# Shaping a minibinder for the S1 domain of exoribonuclease 2

A phenylalanine sits on a helix amid leucines, isoleucines and prolines, with arginines nearby. This site belongs to our target, the S1 motif domain of exoribonuclease 2 from *Buchnera aphidicola* subsp. *Schizaphis graminum*. An 81-residue minibinder faces it with two helices. All structures and binding outcomes here are computed, not measured.

Target sequence: NKKFNAEIIDVSRSGIRAKLLENGANVFIPALFLHPIREELVFNQETGKVFIKGVLYYKISDLITVVLSEIRLQTRSIIARID

Starting binder: MTRREERELEALVQELAAIVEEMVHFFGDKPGYREELDRSASEFLEHMLDVQGIHSEEKREFARRKFKAEVKRRAEAVFAQ

The two are predicted to dock like this:
């Protein structure tokens, strides 16, 4: 699976949006892919931070490595997971 | 909803369910995961329907019904392995 470097540009209850450094493409990382127990996953959209069990794990401007889903949606939305 | 729209919506549902199946393979044996799957998958569907511009309640209910069934089928198959 090819890995891409990305910068987190937005967080919300639905997940994380990131921009690939290579080409600027937007990718979406569903909350579903961040942590198996949804109750432990908390998004603070005002501060752009994501907490797992009260510990800060991700925030806007963080550099992360992502793996793109092989499945491509018809609207050109790109789904990814954090490596 | 037309037959063409129905086919297109069902194709989208299959793609989204396949994405959830990827996650089930990834997290499937973690404690508590199965209990949270339905909620997490439903939140994912609602977001993706918004992103795809699908706002008709008729279409959203169709998608919810088909998606829930398909996720259950796929997850059960993965858990049985």
């Amino acid at each position: 699976n090819k890995k891409f470097n990305a910068e987190i540009i937005d967080v919300s209850r639905s997940g994380i949006r990131a921009k690939l450094l290579e080409n600027g493409a937007n990718v979406f990382i569903p909350a579903l892919f961040l942590h198996p127990i949804r109750e432990e996953l908390v998004f603070n959209q005002e501060t752009g931070k994501v907490f797992i069990k009260g510990v800060l794990y991700y925030k806007i401007s963080d550099l992360i490595t992502v793996v793109l889903s092989e499945i491509r949606l018809q609207t050109r939305s790109i789904i990814a997971r954090i490596d | 909803m037309t037959r063409r729209e129905e086919r297109e919506l069902e194709a989208l549902v299959q793609e989204l369910a396949a994405i959830v199946e990827e996650m089930v393979h990834f997290f499937g044996d973690k404690p508590g995961y199965r209990e949270e799957l339905d909620r997490s998958a439903s939140e994912f569907l609602e977001h993706m329907l918004d992103v795809q511009g699908i706002h008709s309640e008729e279409k959203r209910e169709f998608a919810r019904r088909k998606f829930k069934a398909e996720v259950k089928r796929r997850a059960e198959a993965v858990f049985a392995q």

Every replacement is in the binder, and each round is built on and compared with the best design so far.

## Round 1

Q: In binder helix 1, Ile19 touches target Phe33, Ile71 and Ile79, while Glu22 hydrogen-bonds to target Ser69. What do Ile19Val and Glu22Tyr do?

A: The calculation strongly disfavors the pair. The model cannot place this binder reliably, so lost packing and a lost hydrogen bond are only possible explanations.

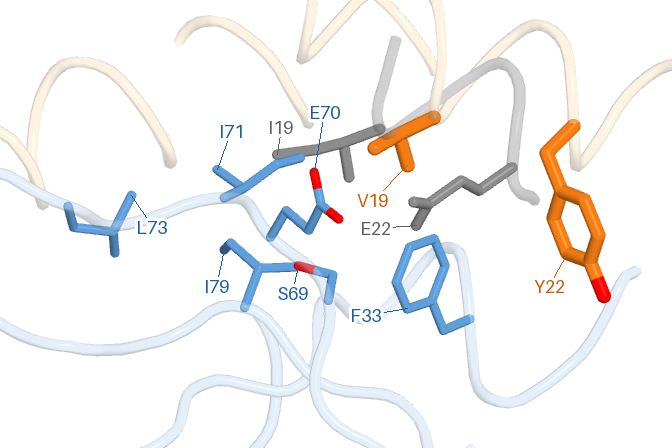
Ile19Val and Glu22Tyr, with old side chains gray, new ones orange, and target residues including Phe33, Ser69 and Ile71 blue. Only one of the repeated predictions is pictured each time, with dashes for its possible hydrogen bonds; the discussion ignores those that don't recur across predictions.

## Round 2

Q: Binder Phe27 (helix 1) meets target Phe33, His35 and Pro36; binder Phe44 (helix 2) meets target Pro30 and Leu32. How do Phe27Asp and Phe44Leu fare?

A: This is a much poorer predicted binder, with no dependable bound structure. Removing both rings and putting a charge beside nonpolar surface may be responsible.

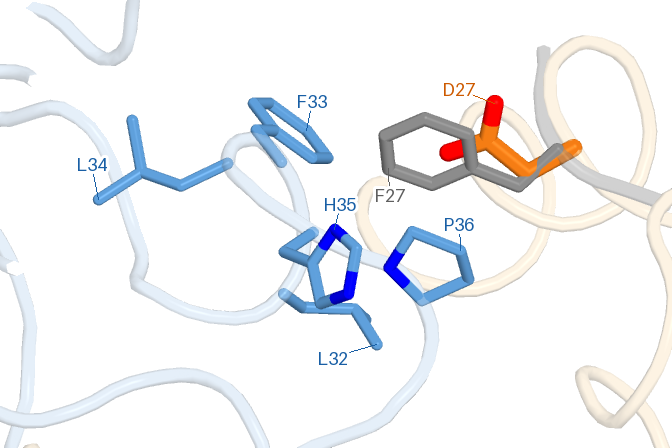
Phe27Asp beside target Phe33, His35 and Pro36.

## Round 3

Q: What if Ile19Tyr and Glu22His replace the isoleucine against target Phe33, Ile71 and Ile79 and the glutamate bonded to target Ser69?

A: By the model, binding is less likely. The binder's placement is uncertain, though tyrosine may fit poorly where isoleucine sat.

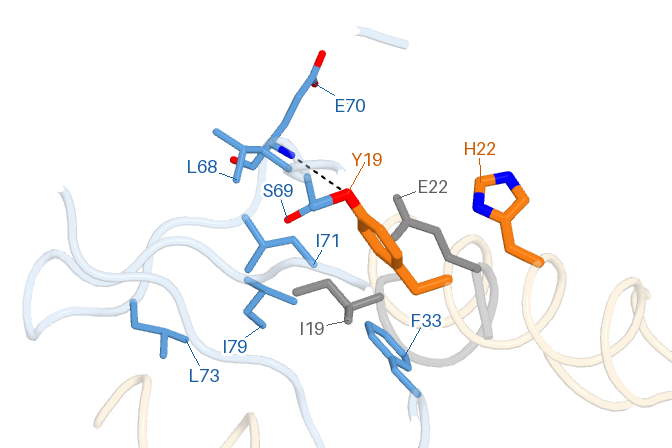
Ile19Tyr and Glu22His near target Phe33, Ser69 and Ile71.

## Round 4

Q: Binder Leu16 rests on target Leu73, a turn from where binder Ile19 meets target Phe33, Ile71 and Ile79. What follows from Leu16Met and Ile19Ala?

A: The variant is disfavored by the calculation. The methionine only grazes target Ile71, and the alanine keeps just target Phe33. Binder Glu22 switches from target Ser69 to Arg81. Thinner packing along helix 1 probably outweighs the contacts gained elsewhere.

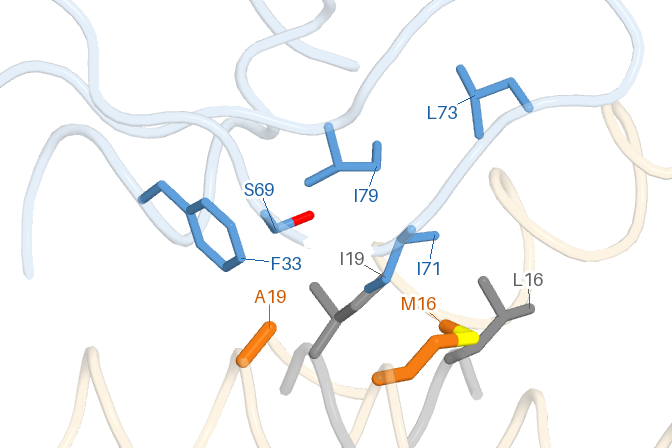
Leu16Met and Ile19Ala with target Phe33, Ile71 and Leu73.

## Round 5

Q: In binder helix 2, Glu36 touches target Ile37 and lies near target Glu39. What does Glu36Ser do?

A: It gives a far better predicted binder and is carried forward. Serine keeps the Ile37 contact and hydrogen-bonds to the backbone of target Arg38, while binder Ser40 settles against target Leu32. Relief of repulsion between the two glutamates likely contributes.

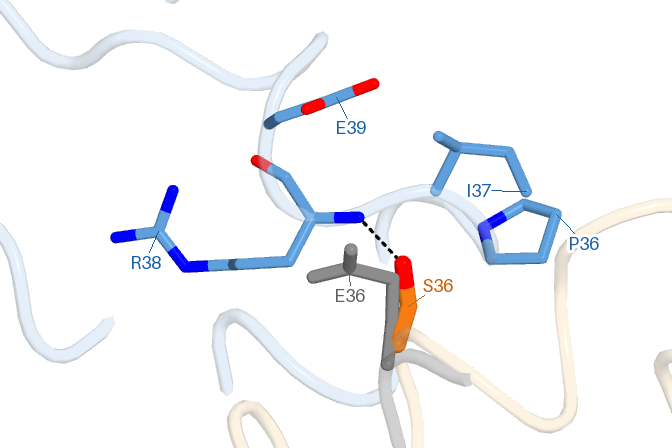
Glu36Ser beside target Ile37, Arg38 and Glu39.

## Round 6

Q: Binder Phe26 (helix 1) brushes target Arg81, and binder Glu43 (helix 2) forms a salt bridge with target Arg38. What about Phe26Leu with Glu43Asn?

A: Binding becomes much less likely, by the model. Leucine makes similarly faint contact, but asparagine hardly reaches target Arg38. The lost salt bridge is the likelier cause, although neither replacement is tested alone.

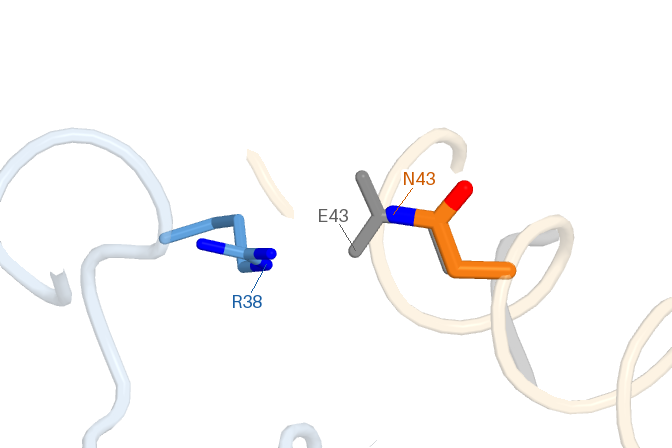
Glu43Asn opposite target Arg38.

## Round 7

Q: Binder Ala18, in helix 1, lies against target Ile71. Does Ala18Ile change anything?

A: Predicted binding is about the same, so alanine stays. The larger side chain finds no additional partner, which suggests that extra bulk offers little here.

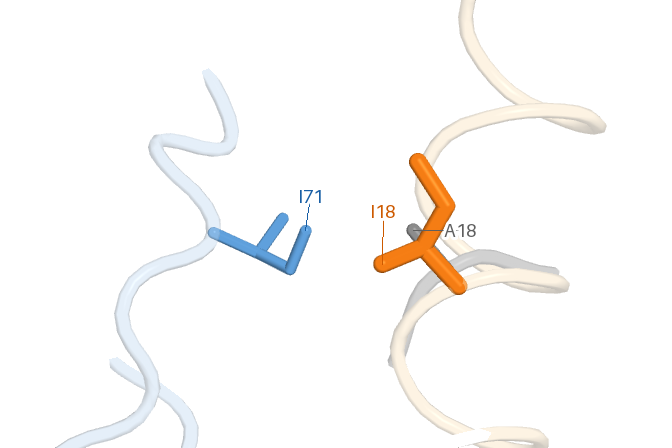
Ala18Ile next to target Ile71.

## Round 8

Q: In binder helix 1, Glu15 touches target Leu73, and Met23 touches target Leu32 and Phe33. How do Glu15Pro and Met23Ala fare?

A: The calculation favors them, and both are kept. Proline retains target Leu73, alanine retains target Phe33, and binder Glu22 now also meets that ring. Proline may suit a nonpolar neighbor better than glutamate does, or alanine may let the helix settle; their effects cannot be separated.

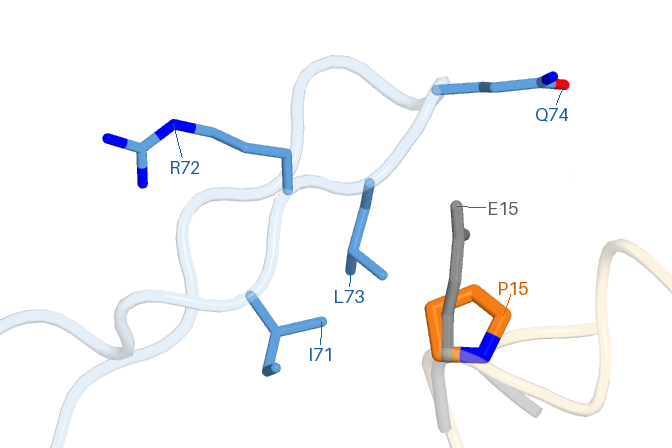
Glu15Pro near target Ile71 and Leu73.

## Round 9

Q: Binder Ser40 and Phe44, in helix 2, both touch target Leu32, and the ring also covers target Pro30. What do Ser40Asn and Phe44Gly do?

A: They make a far poorer predicted binder. Asparagine reaches target Leu32 and Arg38, but glycine holds no lasting contact. It probably leaves nonpolar surface uncovered and may also loosen the helix.

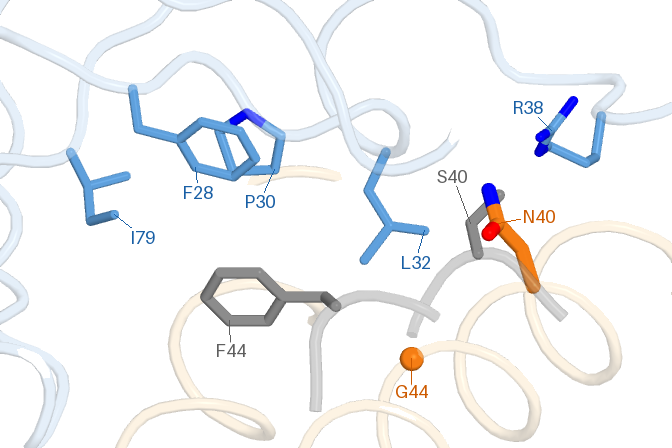
Ser40Asn and Phe44Gly with target Pro30, Leu32 and Arg38.

## Round 10

Q: Binder Tyr33, in helix 2, leans on target Pro36. What is the effect of Tyr33Phe?

A: The calculation has no clear preference, and tyrosine stays. Phenylalanine meets the same proline, suggesting that the hydroxyl contributes little.

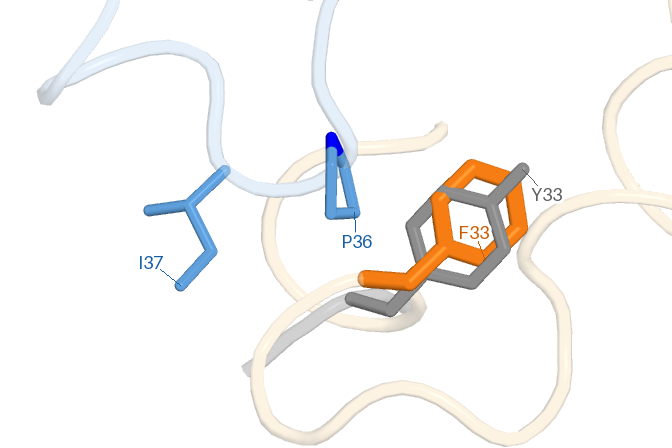
Tyr33Phe beside target Pro36 and Ile37.

## Round 11

Q: Binder Phe26 now rests against target Arg81, and binder Gln52, in helix 2, against target Thr75. What comes of Phe26Met and Gln52Thr?

A: This design is more likely to bind, by the model, and becomes the best design so far. Methionine touches target Phe33 as well as Arg81, while threonine keeps target Thr75. The flexible methionine may fit this surface better, though either replacement could supply the gain.

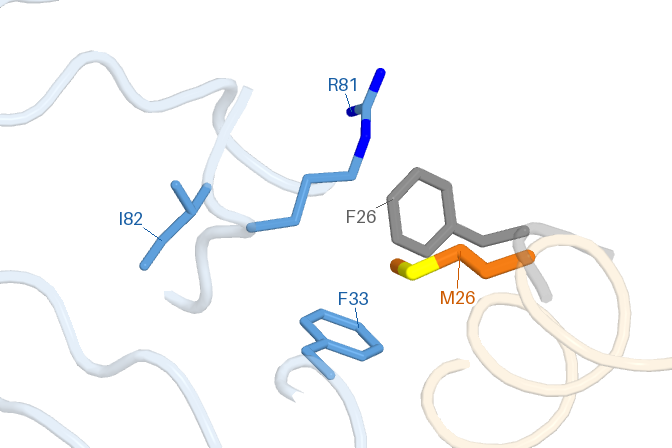
Phe26Met with target Phe33 and Arg81.

## Round 12

Q: Binder Ile19 contacts target Phe33, Ile71 and Ile79, and binder Ala23 now contacts target Leu32 and Phe33. How do Ile19Val and Ala23Val compare?

A: They are heavily disfavored by the calculation. Binder Val19 falls short of target Ile79, Val23 keeps alanine's partners, and binder Met26 loses target Arg81. A gap at position 19, crowding at 23, or both could explain it.

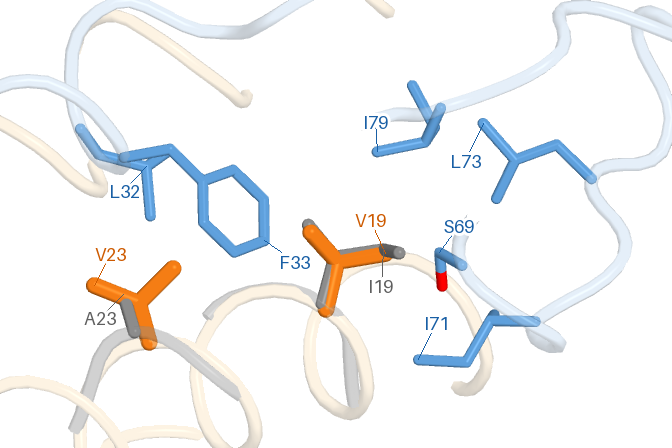
Ile19Val and Ala23Val facing target Leu32, Phe33, Ile71 and Ile79.

## Round 13

Q: Binder Ser36 hydrogen-bonds to the target backbone at Pro36 and Arg38, while binder Ser40 now only skims target Leu32 and Arg38. What happens with Ser36Trp and Ser40Tyr?

A: Predicted binding hardly moves, and both serines stay. Tryptophan lies along target Ile37, Arg38 and Glu39. Tyrosine spreads over target Leu32 and nearby residues, hydrogen-bonding to the backbone of target His35. These gains may merely offset the lost serine bonds.

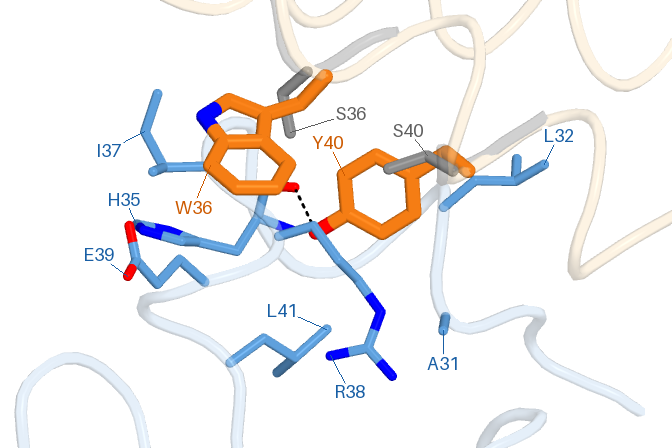
Ser36Trp and Ser40Tyr among target Leu32, His35, Ile37 and Arg38.

## Round 14

Q: Binder Arg39, in helix 2, touches target Arg38 and sits near target Arg13, both also positive. What does Arg39Phe do?

A: The model finds binding about equally likely, so arginine remains. Phenylalanine still touches target Arg38. The contacts do not explain why removing the like charge brings no gain.

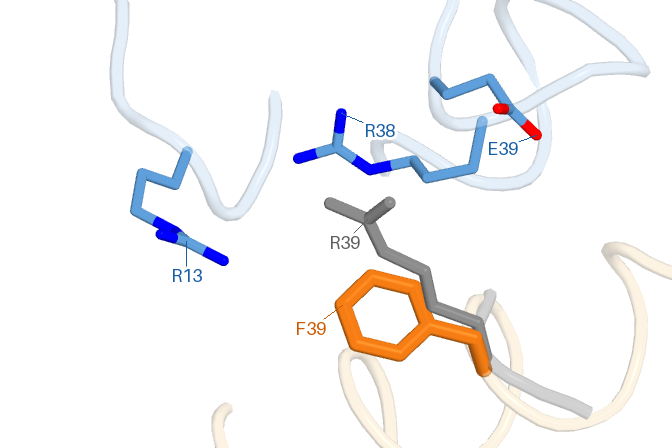
Arg39Phe near target Arg13, Arg38 and Glu39.

## Round 15

Q: Binder Arg39 lies against target Arg38; farther along helix 2, binder His47 touches target Phe28 and hydrogen-bonds to target Ser14. What about Arg39Asn with His47Leu?

A: The result is a comparable predicted binder and is not kept. Asparagine scarcely meets target Arg38, and leucine touches both of histidine's partners without the hydrogen bond. That bond may be dispensable.

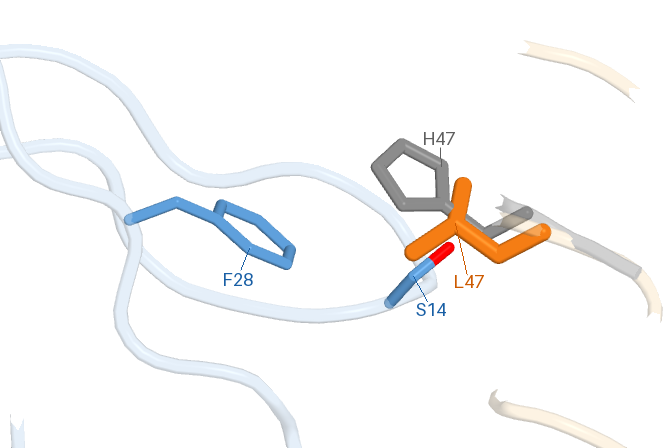
His47Leu beside target Ser14 and Phe28.

## Round 16

Q: Binder Ala23 touches target Leu32 and Phe33, and binder Glu43 now pairs with target Arg13 and Arg38. How do Ala23Gly and Glu43Asp fare?

A: The calculation rates the pair about level, and it is set aside. Glycine makes only faint contact, while aspartate keeps the salt bridge to target Arg38. Retaining that charge pair may be enough.

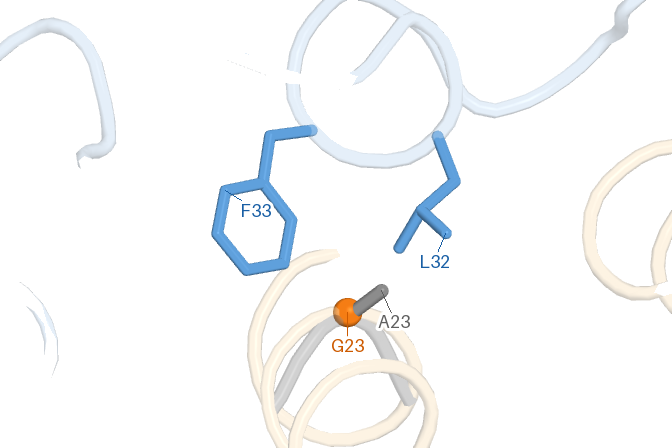
Ala23Gly opposite target Leu32 and Phe33.

## The final design

The best design overall comes from round 11 and carries Glu15Pro, Met23Ala, Phe26Met, Glu36Ser and Gln52Thr. It is a far better predicted binder than the start, with a confidently modelled interface.

Final binder: MTRREERELEALVQPLAAIVEEAVHMFGDKPGYRESLDRSASEFLEHMLDVTGIHSEEKREFARRKFKAEVKRRAEAVFAQ

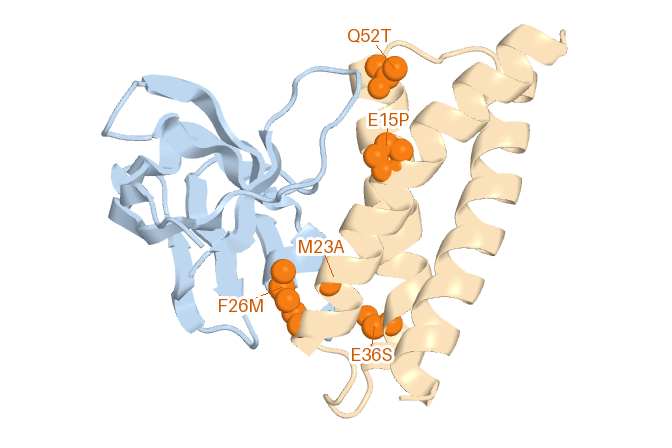
The final complex, with the target pale blue, the binder pale orange, and side chains that differ from the start as orange spheres.

## What this target wants

On binder helix 1, the predictions favor nonpolar side chains around target Phe33: isoleucine at 19, which also reaches target Ile71 and Ile79, a small residue at 23, methionine at 26 and phenylalanine at 27. Binder Pro15 and Leu16 cover target Leu73.

On helix 2, they favor phenylalanine at 44 over target Pro30 and Leu32, an acidic residue at 43 facing target Arg38, and an uncharged residue such as serine at 36. Binder positions 18, 33, 39 and 47 tolerate the alternatives tried.

The predictions argue against a negative charge near target Glu39. Less certainly, because those replacements come in pairs, they also argue against changing binder Ile19, neutralizing position 43, or giving up the rings at 27 and 44.